# Nanobody mutations at a helix and strand of acylphosphatase

The target was an acylphosphatase from Alphaproteobacteria, an enzyme that hydrolyzes acyl phosphates. Its site comprised one face of a helix and a neighboring strand. All structures and binding outcomes here are computational predictions, and none came from an assay.

Target sequence: MFKINIYGKVQGVSYRAWFKKTAELMDIRGCVYNNDDGSVEALVNCNKEELIKLIGLCHQGSKLSEVNRVEYYLLSDIPLIKNQKGFIIKY

Starting nanobody (VHH, 113 residues): QVQLQESGGGLVQPGGSLRLSCAASGTTFRSLPMGWYRQAPGKERELVASILDDGTAIYAESVEGRFTISRDNVKNTLYLQMNSLKPEDTAMYYCRDLFYGSWGQGTQVTVSS

Folding the sequences together gives this model.
């Protein structure tokens, strides 16, 4: 399980909707939400190969987004996300 | 900002070997996650190999066991050792910085008898 942090012009530009759609196409479970610092954060249940493909796509993002950098972190299994069906936006 | 320059491509016979290099400049020094991608004519650009910031190497199934990704943090250079090359490996090869998302210009690899 991984946490992804996306920095740049990524809030208010449909980035989370883009992320959700992208994760669904890759059959990745998890969630995405806005952080108070202006970044977007996602929790994803995927392997390392899927993670790297997803990180690559995150630099493109939604049409109006401008991504400055993408960071990722390995997480321990989190039961709430591990058992979740599909991919959701958290508010 | 990171600038990336690939080198080491060329024409090689099936079964041959090549070593690609990617020189990175304009970065302040941490081990950034990096990757090699390739694009064959008429196809989408695809991930070939990546190296994570902790040194973990990840390979596409089509190249596993034949290609080796490595880096030299002193020279700030990423490598792709390509062995047992096949015609299917013919493509433009690109280096990518996965932290900032920067691309290199590419180096051509052609595997042909």
């Amino acid at each position: 399980m991984f946490k992804i942090n996306i920095y740049g012009k990524v809030q208010g530009v449909s980035y989370r909707a883009w992320f959700k759609k992208t994760a669904e196409l890759m059959d990745i479970r998890g969630c995405v939400y806005n952080n108070d610092d202006g970044s977007v954060e996602a929790l994803v249940n995927c392997n390392k190969e899927e993670l790297i493909k997803l990180i690559g796509l995150c630099h493109q993002g939604s049409k109006l987004s401008e991504v400055n950098r993408v960071e990722y972190y390995l997480l321990s299994d989190i039961p709430l996300i591990k058992n979740q069906k599909g991919f959701i936006i958290k508010y | 900002q990171v600038q990336l320059q690939e080198s080491g491509g060329g024409l090689v016979q099936p079964g041959g070997s090549l070593r690609l290099s990617c020189a990175a400049s304009g970065t302040t020094f941490r081990s950034l996650p990096m990757g090699w991608y390739r694009q064959a004519p008429g196809k989408e650009r695809e991930l070939v190999a990546s190296i994570l910031d902790d040194g973990t190497a990840i390979y596409a199934e089509s190249v596993e066991g034949r290609f080796t990704i490595s880096r030299d943090n002193v020279k700030n250079t990423l490598y792709l050792q390509m062995n047992s090359l096949k015609p299917e490996d013919t493509a433009m090869y690109y280096c990518r910085d996965l932290f900032y998302g920067s691309w290199g210009q590419g180096t051509q690899v052609t595997v042909s008898s």

Numbering is sequential along each chain and follows no antibody scheme. The binder's CDR2 lay against the target's helix around Lys48, Glu49 and Ile52, while CDR1 touched the strand at Tyr72. CDR3 reached the helix at Ile52, Gly56 and His59, and the strand from Arg69 to Glu71. Each step mutated the template, meaning the best design so far, and was compared with it.

## 1. L98P and Y100D

In the presence of L98P and Y100D, predicted binding appeared greatly diminished. In CDR3, Leu98 had packed on the target's Ile52 and hydrogen-bonded through its backbone to His59, while Tyr100 had rested on the target's Arg69. The variant had no reliable pose. Proline constrains the backbone and aspartate offers little packing surface, so either could have been responsible. The starting design remained the template.

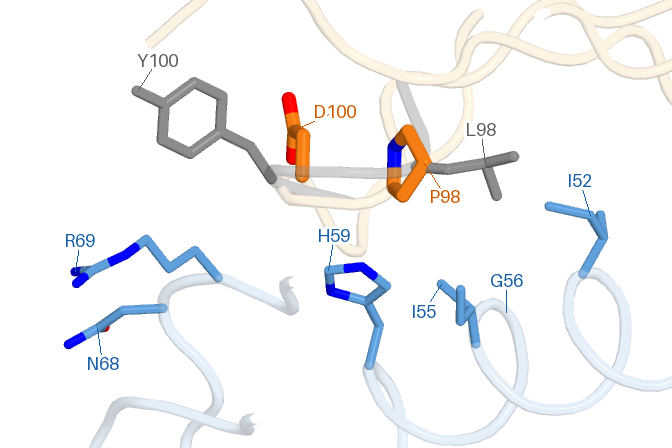
L98P and Y100D laid onto the earlier pose near target Ile52, His59 and Arg69, with old side chains gray, new ones orange and target residues blue. Only one of the repeated predictions is pictured each time, with dashes for its possible hydrogen bonds; a bond that most other predictions lack is treated as absent in the text.

## 2. P33M and F99Y

Two changes were made to the binder, P33M and F99Y, and the predicted outcome was an improvement. In CDR1, Met33 kept proline's contact with the target's Tyr72 and also reached Ile55. In CDR3, Tyr99 preserved phenylalanine's packing on the target's Arg69 and Glu71 and its backbone hydrogen bond with Val70. It added hydrogen bonds to both charged residues, plausibly through its hydroxyl. The binder's Ser50 also came against the target's Ile52. This step could not apportion the credit, and both mutations entered the template.

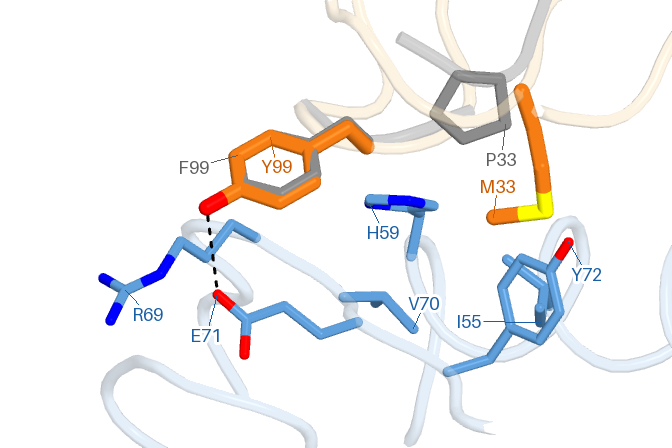
P33M and F99Y with target Ile55, Arg69, Val70, Glu71 and Tyr72.

## 3. S50G

In silico, S50G raised affinity for the target. Ser50 in CDR2 had packed on the target's Ile52, which glycine only grazed. Two contacts from the starting design returned: binder Leu52 on target Tyr72, and binder Thr56 on target Lys48. Removing a polar side chain beside a hydrophobic residue may have let the loop settle better. Gly50 joined Met33 and Tyr99 in the template.

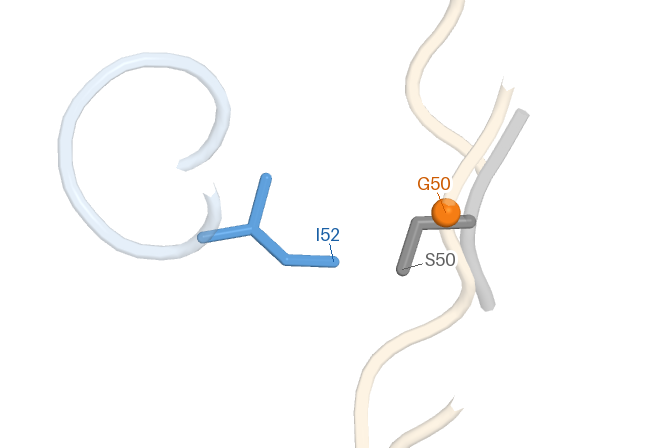
S50G beside target Ile52.

## 4. I58H

For I58H, the model expected binding to fall sharply. Ile58 in CDR2 had spanned the target's Lys48, Glu49 and Ile52, whereas histidine reached only the latter two. Binder Met33 picked up target Ile52, but binder Leu98 lost it, and binder Asp53 left target Tyr72. A flat, polar ring probably fitted the helix less well than a branched hydrocarbon. Ile58 was retained.

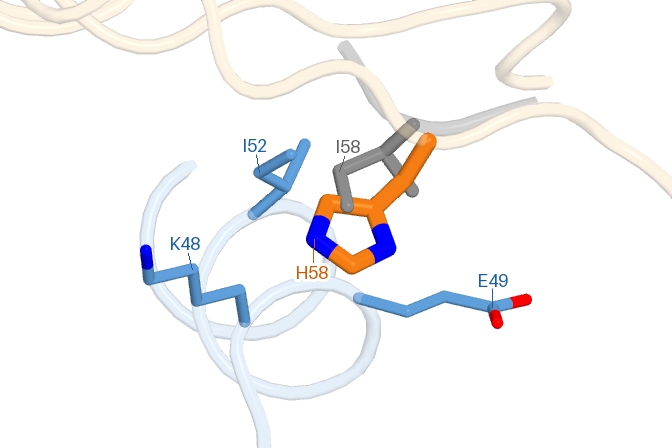
I58H with target Lys48, Glu49 and Ile52.

## 5. I58Y

The I58Y mutation compromised predicted affinity. Tyrosine kept the target's Glu49 and Ile52 but traded Lys48 for Lys53, and the binder's Leu98 again lost its contact with Ile52. The larger ring apparently shifted the packing along the helix without repaying what it displaced. The template was unchanged.

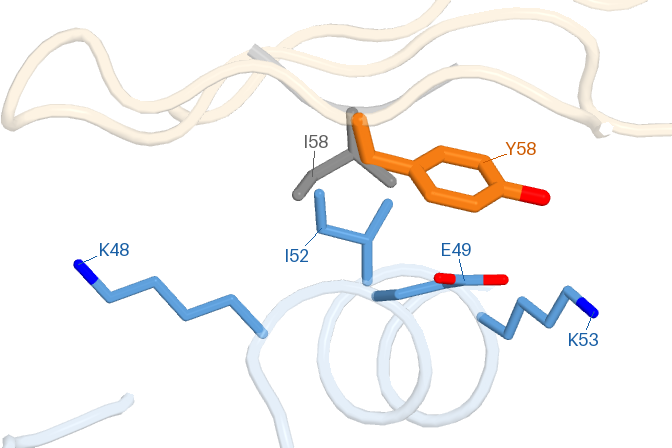
I58Y with target Lys48, Glu49, Ile52 and Lys53.

## 6. Y99I

With Y99I present, modelled binding appeared diminished. Isoleucine kept the backbone bond with the target's Val70 and the packing on Arg69. It lost the packing on Glu71 and the hydrogen bonds to both charged residues, suggesting that hydrophobic bulk alone was insufficient here. Tyr99 stayed.

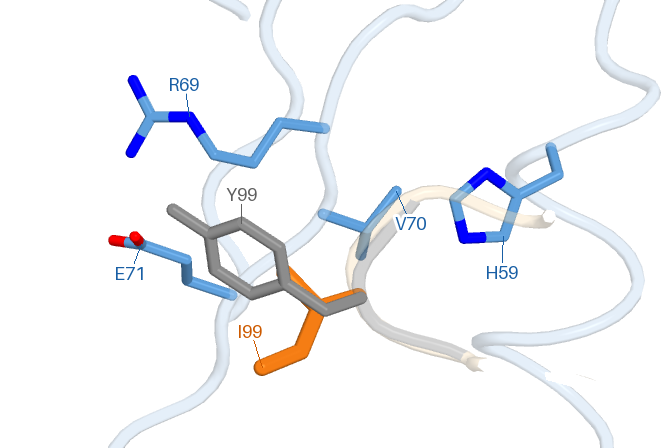
Y99I with target Arg69, Val70 and Glu71.

## 7. I58N

The binder was given I58N, and the predicted outcome was a decline. Asparagine touched the target's Glu49 and Ile52 but missed Lys48. Binder Leu47 moved onto target Ile52 as binder Leu98 came off it. A small polar residue had now lost the same Lys48 contact as the rings, which pointed to isoleucine's shape and nonpolar surface. The mutation was dropped.

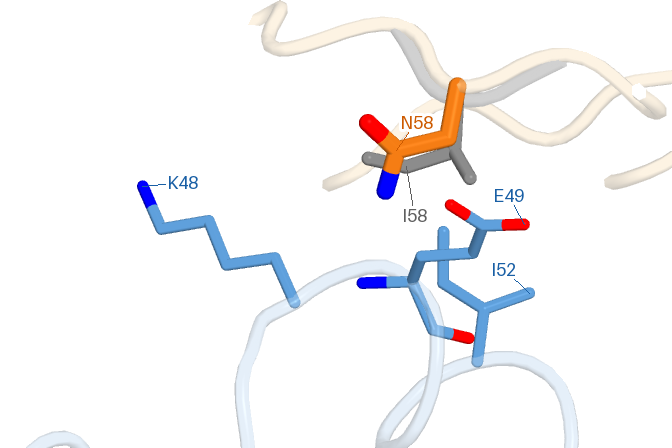
I58N with target Lys48, Glu49 and Ile52.

## 8. Y99S

In silico, Y99S lowered affinity. Of tyrosine's contacts, only the backbone bond with the target's Val70 survived. Serine has a hydroxyl, but was presumably too short to bring it to the target's Arg69 and Glu71 or to pack against them. The template kept Tyr99.

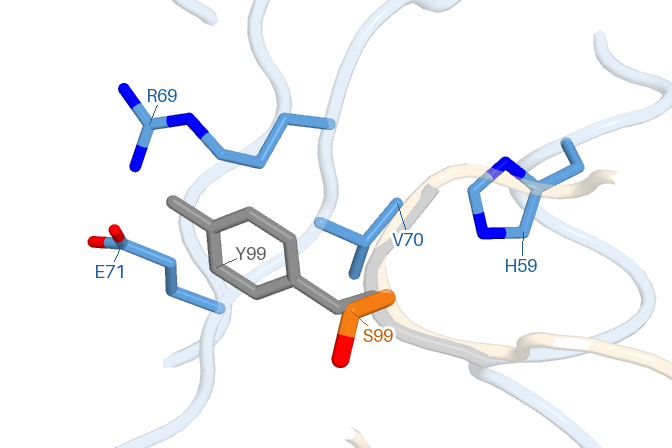
Y99S with target Arg69, Val70 and Glu71.

## 9. I51R

For I51R, the model expected binding to hold. At this CDR2 position, isoleucine and arginine alike made only marginal contact with the target's Ile52. Tolerance of a long, charged replacement suggested that the side chain lay largely outside the interface. With no gain, it was not adopted.

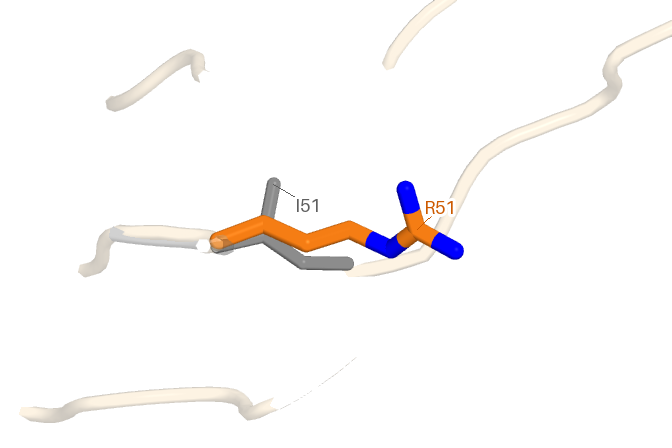
I51R, with no target residue close enough to be drawn.

## 10. D53S and Y100F

Together, D53S and Y100F spared predicted affinity. In CDR2, Asp53 had packed on the target's Tyr72, whereas serine hydrogen-bonded to it through both backbone and side chain. Phe100 rested on the target's Arg69 as tyrosine had. Binder Met33 gained target Leu51 and Ile52, and binder Leu47 gained target Lys53, but binder Leu52 lost target Ile52. These shifts may have cancelled out, and neither mutation was kept.

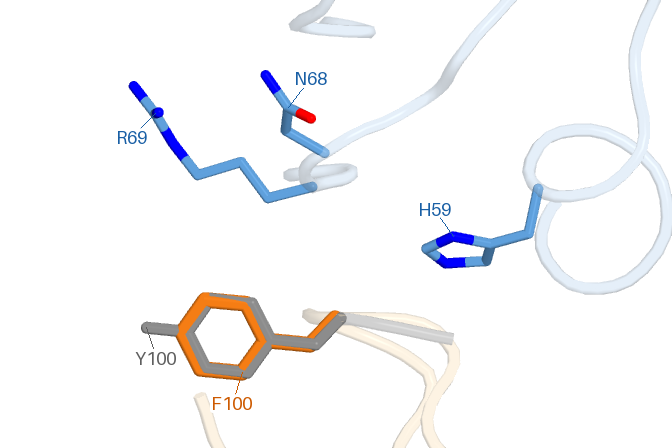
Y100F with target His59, Asn68 and Arg69.

## 11. I51L

In the presence of I51L, computed binding appeared unaffected. Leucine, like isoleucine, scarcely brushed the target's Ile52. This agreed with the arginine result in suggesting that binder position 51 contributed little directly. The template stood.

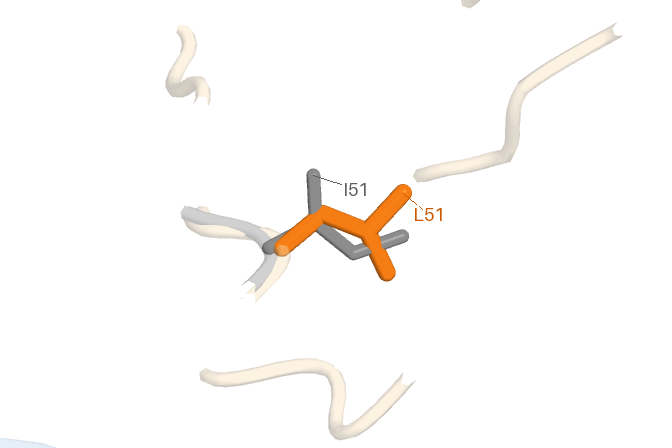
I51L, with no target residue near enough to appear.

## 12. L52F and I58Y

L52F and I58Y were introduced together, and the predicted outcome was essentially no change. In CDR2, Phe52 kept the target's Lys48 and Ile52 but lost Tyr72, while Tyr58 touched only Glu49. Binder Thr56 stopped packing on target Lys48. Meanwhile, binder Met33 gained target Leu51, and both Met33 and Leu47 reached target Ile52.

Because I58Y alone had been unfavorable, Phe52 seemed to compensate, perhaps through this repacking. That did not establish a benefit for L52F by itself, and the pair was not carried forward.

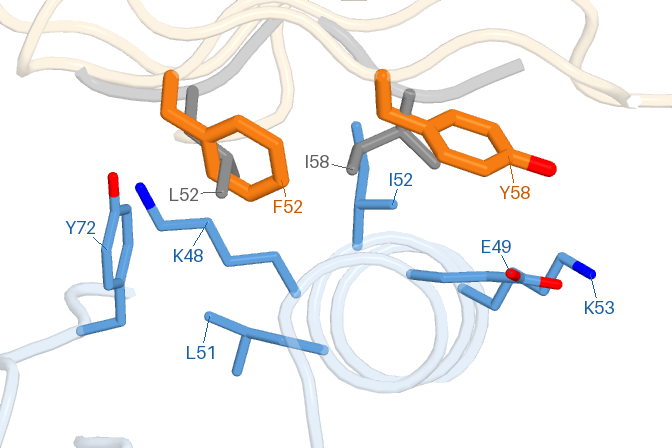
L52F and I58Y with target Lys48, Glu49, Ile52 and Tyr72.

## 13. L98E and Y99D

In silico, L98E and Y99D lowered affinity drastically, leaving no dependable pose. Leu98 had covered the target's Ile52, and Tyr99 had bridged its Arg69 and Glu71. Glutamate would put a charge against a hydrophobic surface, while aspartate would remove the ring and might repel Glu71. Either could have contributed, and both were discarded.

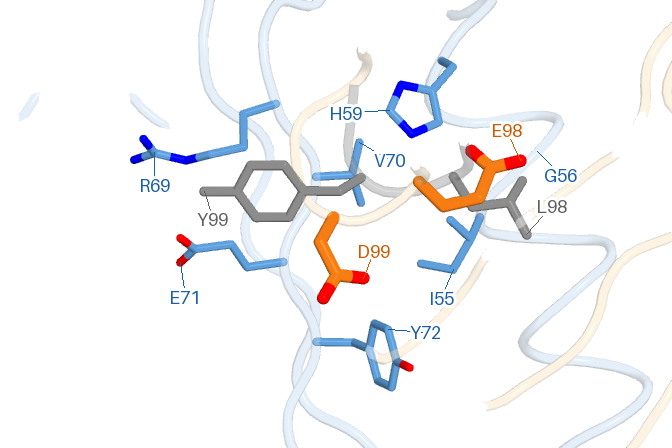
L98E and Y99D with target Ile55, His59, Arg69, Val70 and Glu71.

## 14. M33P

For M33P, a return to the starting residue, the model expected binding to hold. Proline kept the target's Tyr72 and gave up Ile55, so methionine's extra reach seemed dispensable. This suggested that F99Y had supplied most of the gain in step 2, although the reversion was tested with Gly50 present. Met33 stayed in the template.

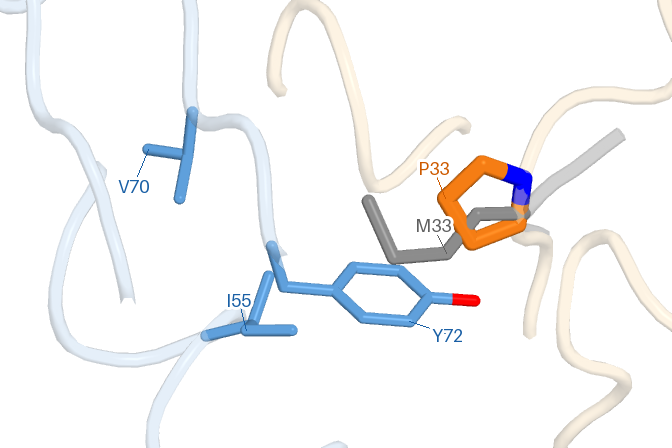
M33P with target Ile55, Val70 and Tyr72.

## 15. I58V and L98G

The I58V and L98G mutations severely compromised predicted affinity. Val58 kept the target's Glu49 and Ile52 but lost Lys48. Gly98 retained the backbone bond to the target's His59 but no longer packed on Ile52. Binder Leu52 and Asp53 also left target Tyr72, and binder Tyr100 left target Arg69.

New contacts from binder Met33 to target Leu51 and Ile52 did not make up the difference. Trimming two hydrophobic side chains probably loosened the whole interface, though their shares were unresolved. Neither mutation was retained.

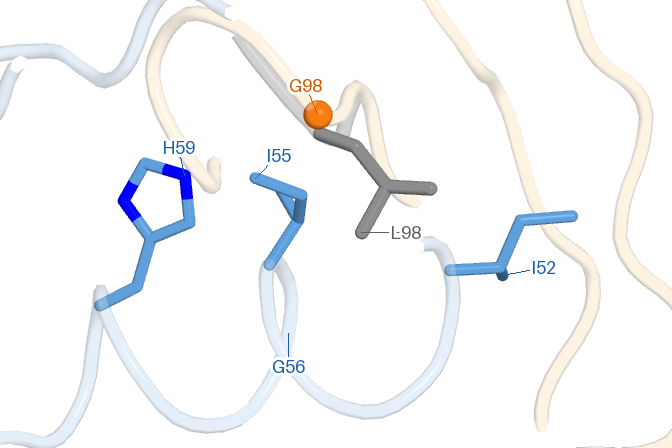
L98G with target Ile52, Ile55, Gly56 and His59.

## 16. L52P

With L52P in place, predicted binding appeared diminished. Leucine had linked the target's Lys48, Ile52 and Tyr72, while proline reached only Ile52. Binder Thr56 lost its packing and hydrogen bond with target Lys48. Binder Met33 and Leu47 gained target Ile52, but binder Leu98 lost it. Proline's short reach and rigid backbone may both have disturbed CDR2. Leu52 was kept.

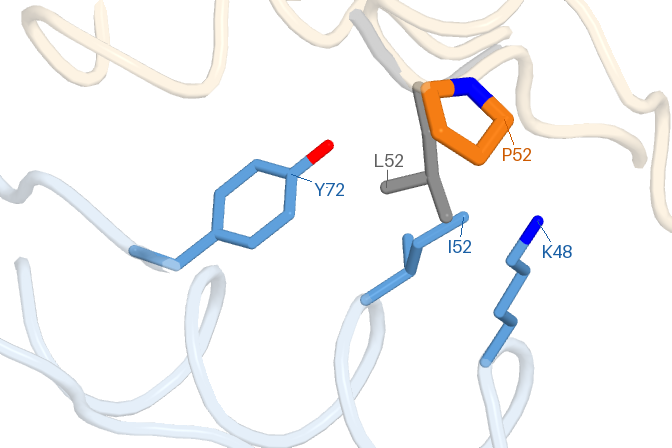
L52P with target Lys48, Ile52 and Tyr72.

## 17. L98W

The binder received L98W, and the predicted outcome was a steep decline. No credible pose remained to replace leucine's contacts with the target's Ile52 and His59. Tryptophan is also hydrophobic, so its size or shape was the likely problem, although there were no new contacts to confirm this. The template kept Leu98.

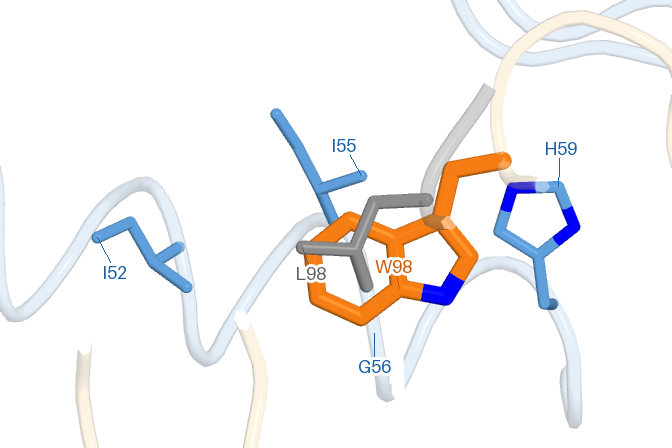
L98W with target Ile52, Ile55, Gly56 and His59.

## 18. I58K and Y99I

In silico, I58K and Y99I greatly lowered affinity. Lys58 packed on the target's Glu49 and Ile52, but lost Lys48 and formed no salt bridge with Glu49. Ile99 kept its Val70 bond and Arg69 packing on the target and added a backbone bond to His59, but lost Glu71 and the hydrogen bond to Arg69.

Binder Asp53 left target Tyr72, binder Leu98 left target Ile52, and binder Thr56 lost its hydrogen bond to target Lys48. The drop exceeded that for Y99I alone, suggesting an added cost from Lys58. Both were rejected.

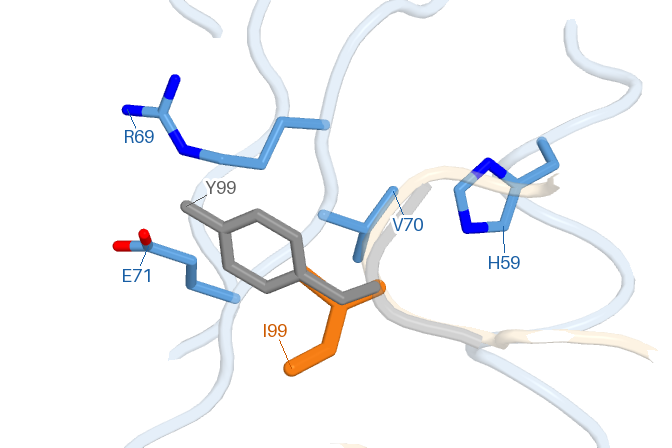
Y99I with target His59, Arg69, Val70 and Glu71.

## The best design and what the predictions favor

The best design was the template from step 3, carrying P33M, S50G and F99Y. It was predicted to bind far better than the start, with a confidently modelled interface.

Final sequence: QVQLQESGGGLVQPGGSLRLSCAASGTTFRSLMMGWYRQAPGKERELVAGILDDGTAIYAESVEGRFTISRDNVKNTLYLQMNSLKPEDTAMYYCRDLYYGSWGQGTQVTVSS

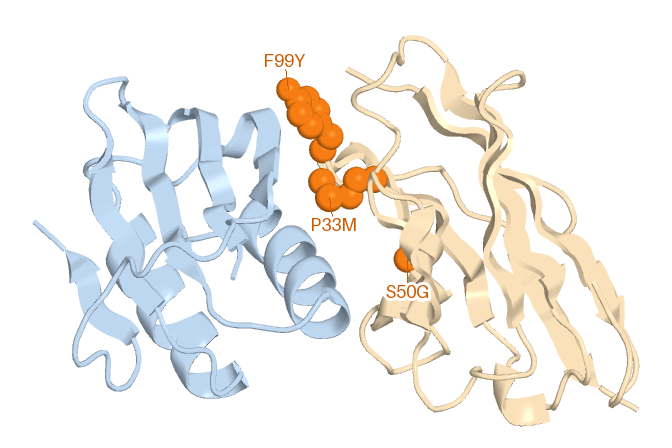
The whole final complex, with the target pale blue, the binder pale orange and side chains that differ from the start as orange spheres.

On the helix, the predictions favored medium-sized aliphatic side chains at binder positions 52, 58 and 98, gathered around the target's Ile52, with glycine over serine at binder position 50. Polar contacts flanked this patch. Binder Asp54 formed a salt bridge and Thr56 a hydrogen bond with target Lys48, while binder Arg96 bonded to the backbone of target Gly56. Those three binder residues were never varied.

On the strand, the predictions favored tyrosine at binder position 99, pairing its backbone with the target's Val70 while packing on and hydrogen-bonding to Arg69 and Glu71. Binder positions 33 and 51 were permissive, and Ser53 with Phe100 was tolerated as a pair.

The changes to avoid were proline at binder position 52, loss of the ring at 99, and replacement of Ile58, which broke even only as tyrosine alongside Phe52. Leu98 appeared especially worth preserving: every variant that replaced it, alone or in a pair, was predicted to bind far worse.